Designing an antibody Fv against a bacterial DUF503 protein

The target is a bacterial protein containing a DUF503 domain, and the sequence used may represent just one domain of it.

Target sequence: MKVGLLRVALHVPASGSLKHKRRYLQSLKQRIRGKFNVSVAEVGSQDLWQRIDLGVAMVGGDAAYIDQVFTEVVKVIGRQADVDVLEEAREFL

The site is largely helical and rich in basic side chains. K19, H20, R23, Y24, Q26, S27, L28 and R31 lie in helices, while G16, S17, Q80, A81 and D82 lie in loops. The binder is an antibody Fv.

Starting design: VH: QVQLQQSGAELMKPGASVKISCKATGYTFTDYYMEWVKQRPGHGLEWIGEIDPEEDETHYNEKFKGKATFTADKSSNTAYMQLSSLTSEDSAVYYCARDDGELLPSMDYWGQGTSVTVSS VL: DIKMTQSPSSMYASLGERVTITCKASQDILDLLNWFQQKPGKSPKTLIYRADKLMDGVPSRFSGSGSGQDYSLTISSLEYEDMGIYYCLQGITSPETFGSGTKLEIK

Here is the predicted structure of the unmutated complex.
Amino acid sequence: MKVGLLRVALHVPASGSLKHKRRYLQSLKQRIRGKFNVSVAEVGSQDLWQRIDLGVAMVGGDAAYIDQVFTEVVKVIGRQADVDVLEEAREFL
Amino acid sequence: QVQLQQSGAELMKPGASVKISCKATGYTFTDYYMEWVKQRPGHGLEWIGEIDPEEDETHYNEKFKGKATFTADKSSNTAYMQLSSLTSEDSAVYYCARDDGELLPSMDYWGQGTSVTVSS
Amino acid sequence: DIKMTQSPSSMYASLGERVTITCKASQDILDLLNWFQQKPGKSPKTLIYRADKLMDGVPSRFSGSGSGQDYSLTISSLEYEDMGIYYCLQGITSPETFGSGTKLEIK
């Protein structure tokens, strides 16, 4: 059994307010959950309206497969027009 | 039952200011944003901006900064929008609408609208 | 600013006809798309939220679909009371922006 952890820090310049940041975050999480069998949550920077710290976790039998899924998750995030990925980190347990 | 009751129609001269009220009943006023929307015939709907009555925090569409000013009175459960330096382009129907700020229905209840007419 | 391109701008349809109205966003709005109906002399009324979720009390002949940038509102069998102007709205980013509207008339 392997556990993968992905942390992504995002800049969201188009949100304009904490309300719109919250909507953007919740909608992005739903998009990711709809495409991938992963757990996703905001893990920091909840009070900053231009930054999202996103955490993604996955359980599986093969760390290489989990890493491929995380690559696809990052691609989904990177396709968003107004989002810049500031930091990305992966960890396998 | 949620209701948003707006103040009555206004006939105004160019250069004046007007203050539109939106009284909320049937819900906890401070739990919801109040949105303001402009409607001109032939121009559809435009979002002006919003106020969080609990924090007294405002956010404006850049197009309306300097034109519109939002306030809220928690004691009377009433939101206000002031329009300054009126021109003919400000002639419109103005709506208030509430929004919980989540993924649930945005603008689920609307006021009846306030007609503002700016004449020369 | 996210541009919402709504079509058609107006249409005539017969009672009982299936009607489809579309709304295209200039970028992915993560399915946060609302549909409103405005009857003459009335304020807007929310029909559908988050692309495909029906508000309580809205007839089941209304449905919403779409994802990403492309969204549709469908009336499965048009009734006389469905006349009015229909608007889409994105609320994902500021400024929130409406489509230009679709006027639906019965011939």

Binder residues carry the prefix H: or L: for the heavy or light chain, and target residues carry none. Numbering is sequential along each chain. All structures and changes in binding described here are predictions, not measurements. Each variant is built on and compared with the best design so far, called the working design.

The first variant combines H:Y33->I, H:G101->D, L:D28->N and L:L30->V. H:Y33 rests against K19, and H:G101 grazes K19, R22 and R23. In CDR-L1, L:D28 forms a salt bridge with R31, while L:L30 nestles among Y24, S27, L28 and R31. Carrying these mutations, the binder is predicted to interact far more weakly than the working design. No reliable pose emerges. Losing a charge and shortening the leucine may both hurt, but their effects cannot be separated.

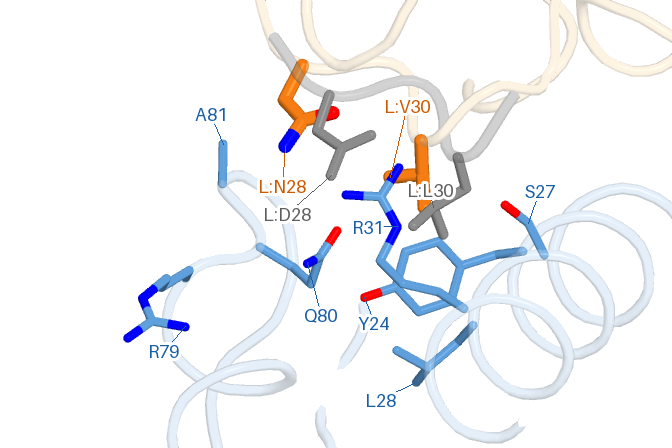
L:L30->V and L:D28->N near target Y24, S27, L28 and R31, with old side chains gray, new ones orange and target residues blue. Each close-up shows one of several predicted models, with close polar atoms joined by dashes; the text follows the consensus of the predictions, so the two can differ.

Next come L:D28->S, L:L30->I, L:R50->S and L:E96->S. Besides the same CDR-L1 pair, these alter L:R50, which hydrogen-bonds to Q30, and L:E96, which engages K19, H20 and R23. With them introduced, predicted affinity falls sharply. The complex cannot be placed with confidence, perhaps because serine cannot replace the acids facing this basic surface.

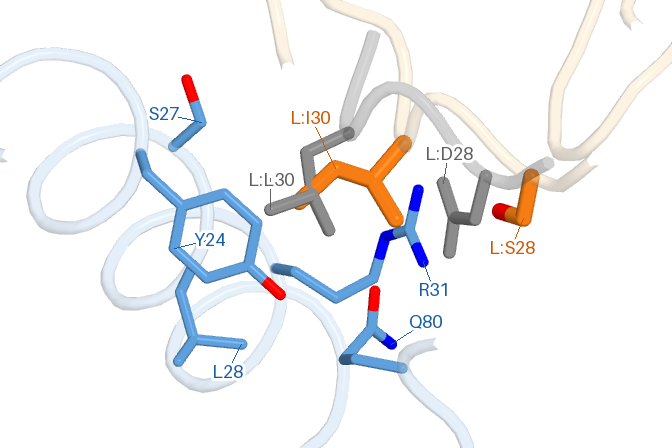
L:L30->I and L:D28->S, laid onto the earlier pose, near target Y24, S27, L28 and R31.

H:Y33->H, H:L103->S, L:D28->G and L:T93->V change residues that touch K19, Q26, R31 and A14, respectively. They are expected to weaken binding greatly. The pose is again uncertain, though glycine necessarily gives up the salt bridge to R31.

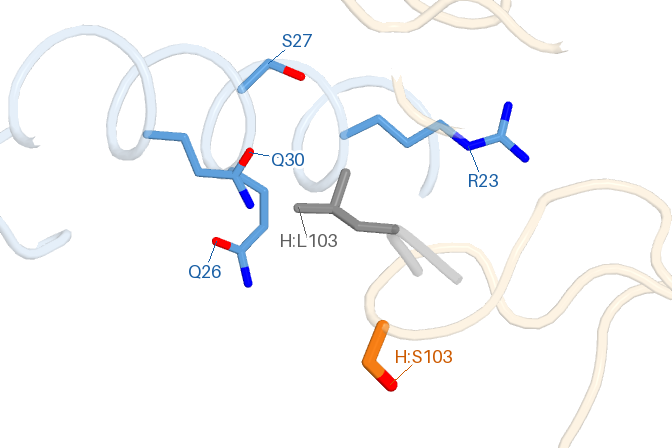
H:L103->S near target R23, Q26, S27 and Q30.

In H:Y33->W, H:E35->Q, H:E50->Y and L:S94->T, the heavy-chain positions all surround K19, the glutamates pairing with its charge, while L:S94 lies against H20. The predicted effect is that binding gets much weaker. There is no dependable pose to inspect, but exchanging the lysine's acidic partners for neutral groups and aromatic bulk is a plausible cause.

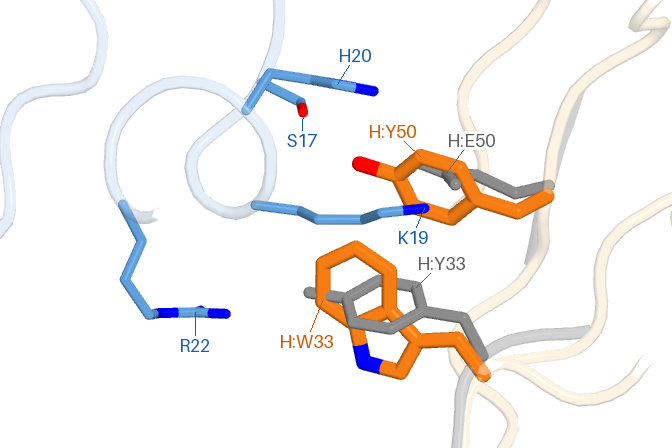
H:E50->Y and H:Y33->W, laid onto the earlier pose, near target S17, K19, H20 and R22.

The following variant makes H:D99->S, L:D28->G and L:T93->L. H:D99, in CDR-H3, bridges K19 and R23, and the others contact R31 and A14. The model suggests that affinity ends up far lower than before. It settles on no binding mode, which may reflect the removal of negative charge at both ends of the basic patch.

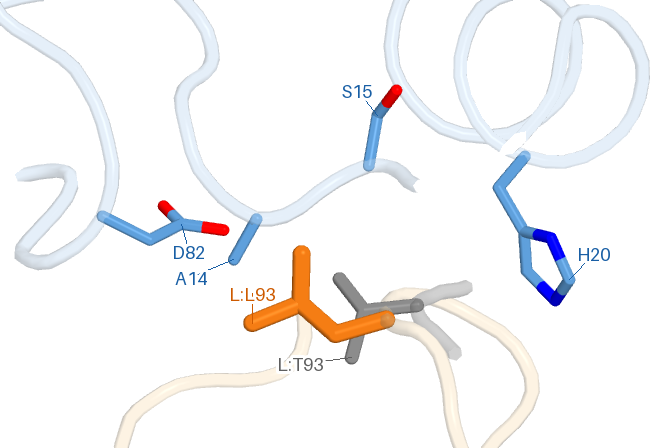
L:T93->L near target A14, S15, H20 and D82.

H:Y33->F and L:D31->Y alter partners of K19 and R31. They are joined in CDR-L3 by L:G91->D, whose backbone hydrogen-bonds to R23, and L:I92->L, which lies against R23 and Y24. Taken together, they appear strongly to disfavor predicted binding. No trustworthy pose results, so the cause is open, but adding an acid at one position evidently does not offset the other changes.

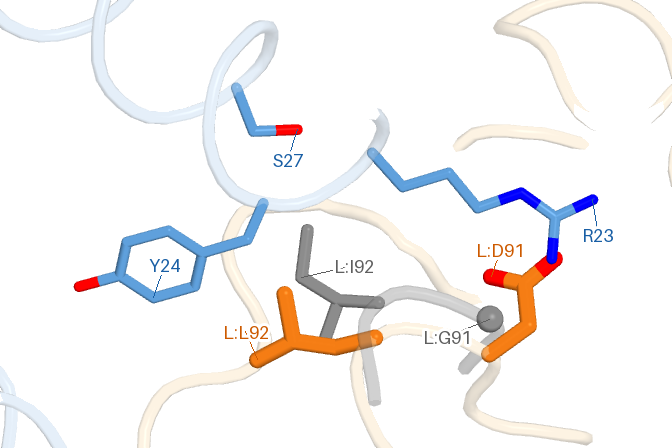
L:I92->L and L:G91->D near target R23, Y24 and S27.

Another set comprises H:D99->W, H:E102->K, L:D28->A and L:L30->H. H:E102 pairs with R22 and reaches R23 through its backbone, H:D99 holds K19 and R23, and the CDR-L1 residues meet the helix around R31. Carrying this set, the binder forms a far weaker predicted interaction. Its placement is unresolved, and stripping acids while adding a lysine probably works against the site's positive charge.

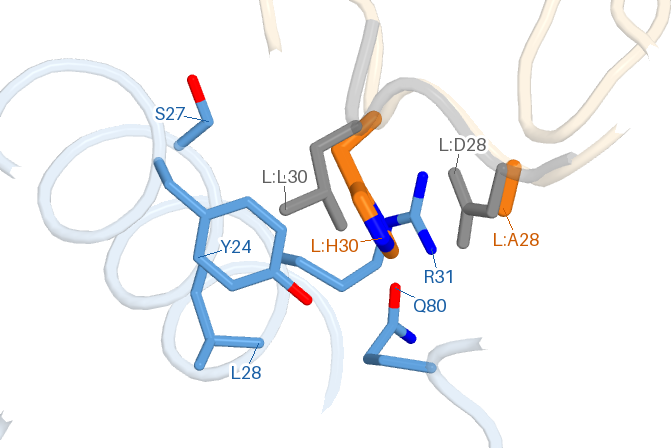
L:L30->H and L:D28->A, laid onto the earlier pose, near target Y24, S27, L28 and R31.

H:G101->A, L:D28->E and L:L32->M affect the glycine skirting the basic residues, the aspartate paired with R31 and a leucine lying on R23. With these introduced, computed affinity falls. L:M32 still meets R23, but H:A101 only brushes R22, and H:E102 loses its bonds to R22 and R23. L:E28 makes just glancing contact with R31 and Q80, suggesting that side-chain length matters here as well as charge.

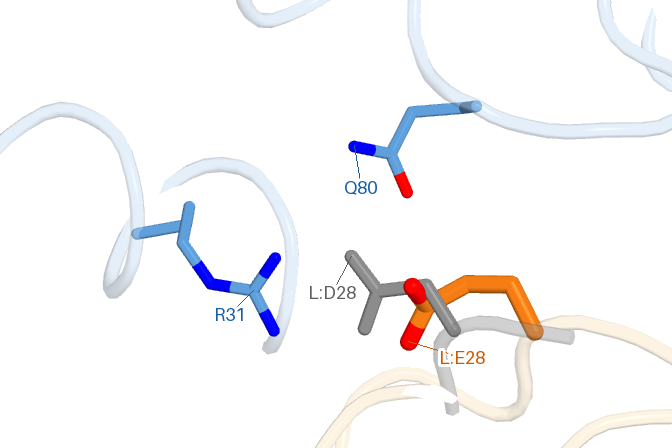
L:D28->E near target R31 and Q80.

H:P105->Y replaces a CDR-H3 proline that has no lasting contact with the target. This single mutation is expected to strengthen binding, and it enters the working design. The backbone of H:Y105 hydrogen-bonds to R23, while H:E102 loses its own backbone bond to R23 and H:L103 leaves Q26. Proline restricts backbone geometry, so replacing it may let the loop settle more favorably around the arginine.

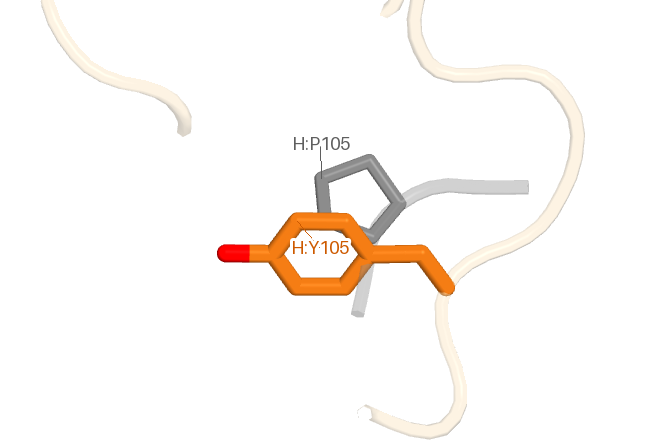
H:P105->Y, with no target residue close enough to be drawn.

The next variant carries H:E50->Q, L:D31->T, L:R50->T and L:G91->Q. The acids pair with K19 and R31, L:R50 now only skims Q30, and the L:G91 backbone bonds to R23. The predicted effect is much weaker binding. No clear pose is found, and the lost salt bridges are again reasonable suspects.

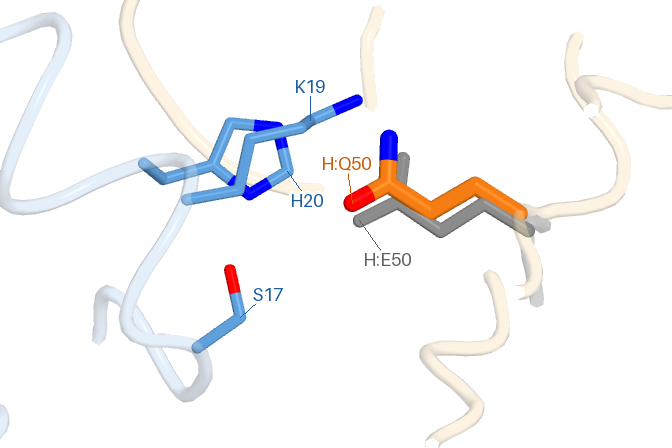
H:E50->Q, laid onto the earlier pose, near target S17, K19 and H20.

H:Y33->D, L:L32->V and L:K53->N replace the tyrosine on K19, the leucine on R23 and a CDR-L2 lysine with no steady target contact. The model suggests that affinity is higher than before, and all three are kept. H:D33 only grazes K19, L:V32 lightly touches R23 and S27, and L:N53 stays clear. H:Y105 now packs against R23, while H:E50 loses its packing on K19. These contacts do not readily explain the gain, although a more negative binder may suit the site.

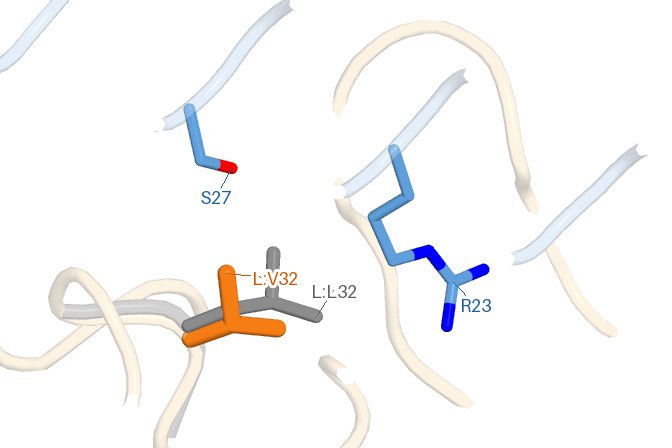
L:L32->V near target R23 and S27.

In H:H59->L, L:L30->Y and L:R50->Y, the old histidine covers G16 and S17, the leucine sits among Y24, S27, L28 and R31, and the arginine skims Q30. Together, the mutations appear heavily to disfavor predicted binding. The pose becomes unreliable, possibly because a tyrosine ring fits poorly in the space L:L30 occupies.

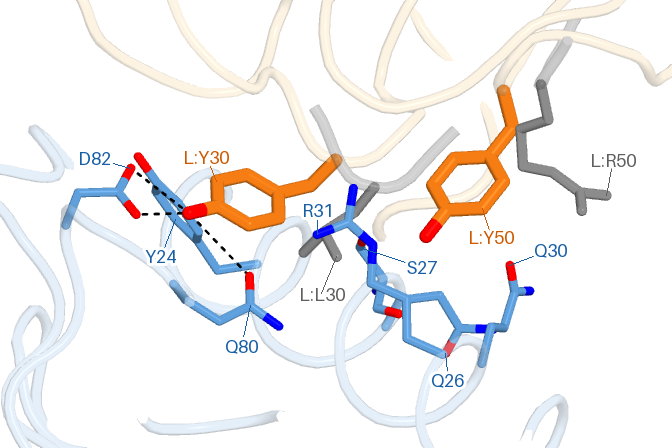
L:L30->Y and L:R50->Y near target Y24, S27, Q30 and R31.

H:G101->D, H:L103->E, L:G91->S and L:T93->K follow. H:G101 brushes R23, H:L103 has no persistent contact, L:G91 bonds to R23 through its backbone, and L:T93 lightly touches H20, Y24 and D82. Carrying these mutations, the binder is predicted to interact more strongly, and this becomes the working design. H:D101 lies against K19 and forms a salt bridge with R23, while L:K93 pairs with D82. L:S91 preserves the backbone bond, H:E103 stays out of contact, and L:E96 loses its bridge to K19. The new charge pairs probably contribute, though neither is tested alone. H:G101->D also appeared in the first variant, showing how little a combined result says about one member.

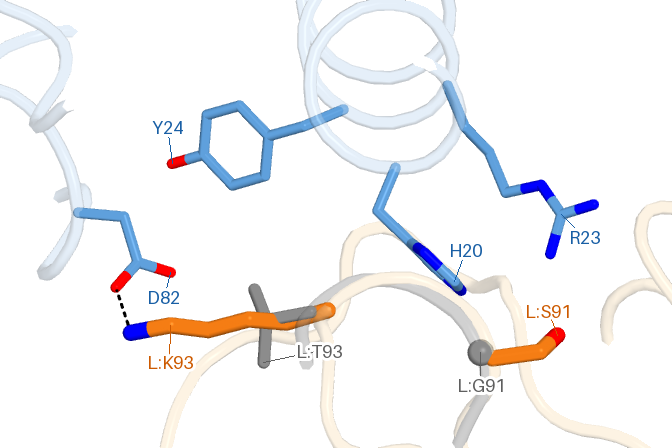
L:T93->K and L:G91->S near target H20, R23, Y24 and D82.

H:D101->S, L:L30->D and L:I92->G replace the new partner of R23 and the hydrophobic residues that meet Y24. With these introduced, predicted affinity drops steeply. No convincing pose remains. The loss of nonpolar packing and a salt bridge presumably outweighs any benefit from an acid near R31.

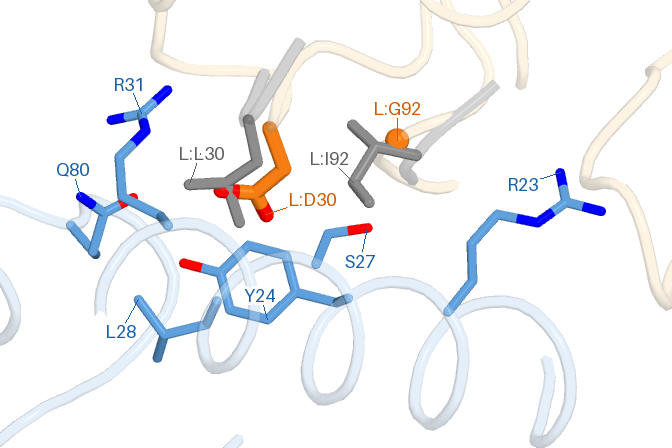
L:L30->D and L:I92->G, laid onto the earlier pose, near target R23, Y24, L28 and R31.

Another variant combines H:D99->Q, H:Y105->W, L:S94->D and L:E96->Q. H:D99 pairs with K19 and R23, H:Y105 rests on R23, L:S94 on H20, and L:E96 engages both H20 and R23. Binding is expected to weaken greatly. H:W105 extends its packing to Q26 and L:D94 gains a hydrogen bond to H20, but H:Q99 offers only hydrogen bonds to K19 and R23, L:Q96 disengages, and H:H59 leaves S17. Neutral amides seem to be poor substitutes for these carboxylates.

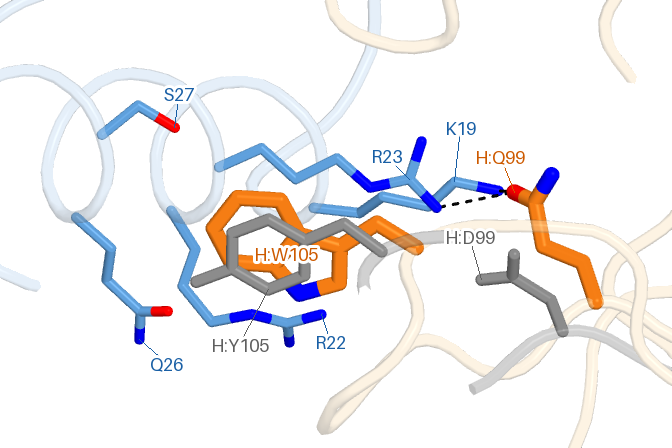
H:Y105->W and H:D99->Q near target K19, R22, R23 and Q26.

The best design overall therefore carries H:Y33->D, H:G101->D, H:L103->E, H:P105->Y, L:L32->V, L:K53->N, L:G91->S and L:T93->K. It is predicted to bind far better than the starting design, through a confidently modelled interface in which H:D33 now forms a salt bridge with K19.

Final design: VH: QVQLQQSGAELMKPGASVKISCKATGYTFTDYDMEWVKQRPGHGLEWIGEIDPEEDETHYNEKFKGKATFTADKSSNTAYMQLSSLTSEDSAVYYCARDDDEELYSMDYWGQGTSVTVSS VL: DIKMTQSPSSMYASLGERVTITCKASQDILDVLNWFQQKPGKSPKTLIYRADNLMDGVPSRFSGSGSGQDYSLTISSLEYEDMGIYYCLQSIKSPETFGSGTKLEIK

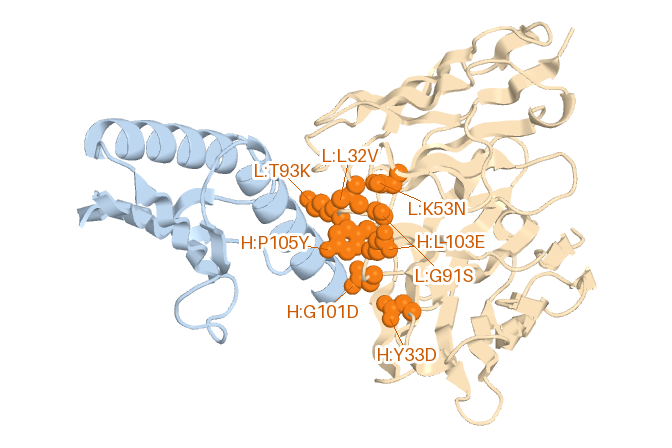
The whole final complex, with the target pale blue, the binder pale orange and side chains that differ from the start as orange spheres.

The predictions favor a binder that surrounds this target's basic residues with carboxylates. H:D33, H:E35, H:E50 and H:D99 meet K19, while H:D99, H:D101 and L:E96 meet R23, and L:D28 and L:D31 meet R31. The acidic D82 instead suits a lysine at L:93, alongside a hydrogen bond from L:Q27. Aliphatic side chains at L:30 and L:92 cover Y24 and its neighbors, and tyrosine is preferred to proline at H:105. H:H59 and L:S94 add packing on the G16 loop and H20, and a small residue at L:91 keeps a backbone bond to R23. The changes to avoid, with the caution that they were tested only in combination, are neutralizing the salt-bridging acids, lengthening L:D28 and replacing L:L30, even with a close relative.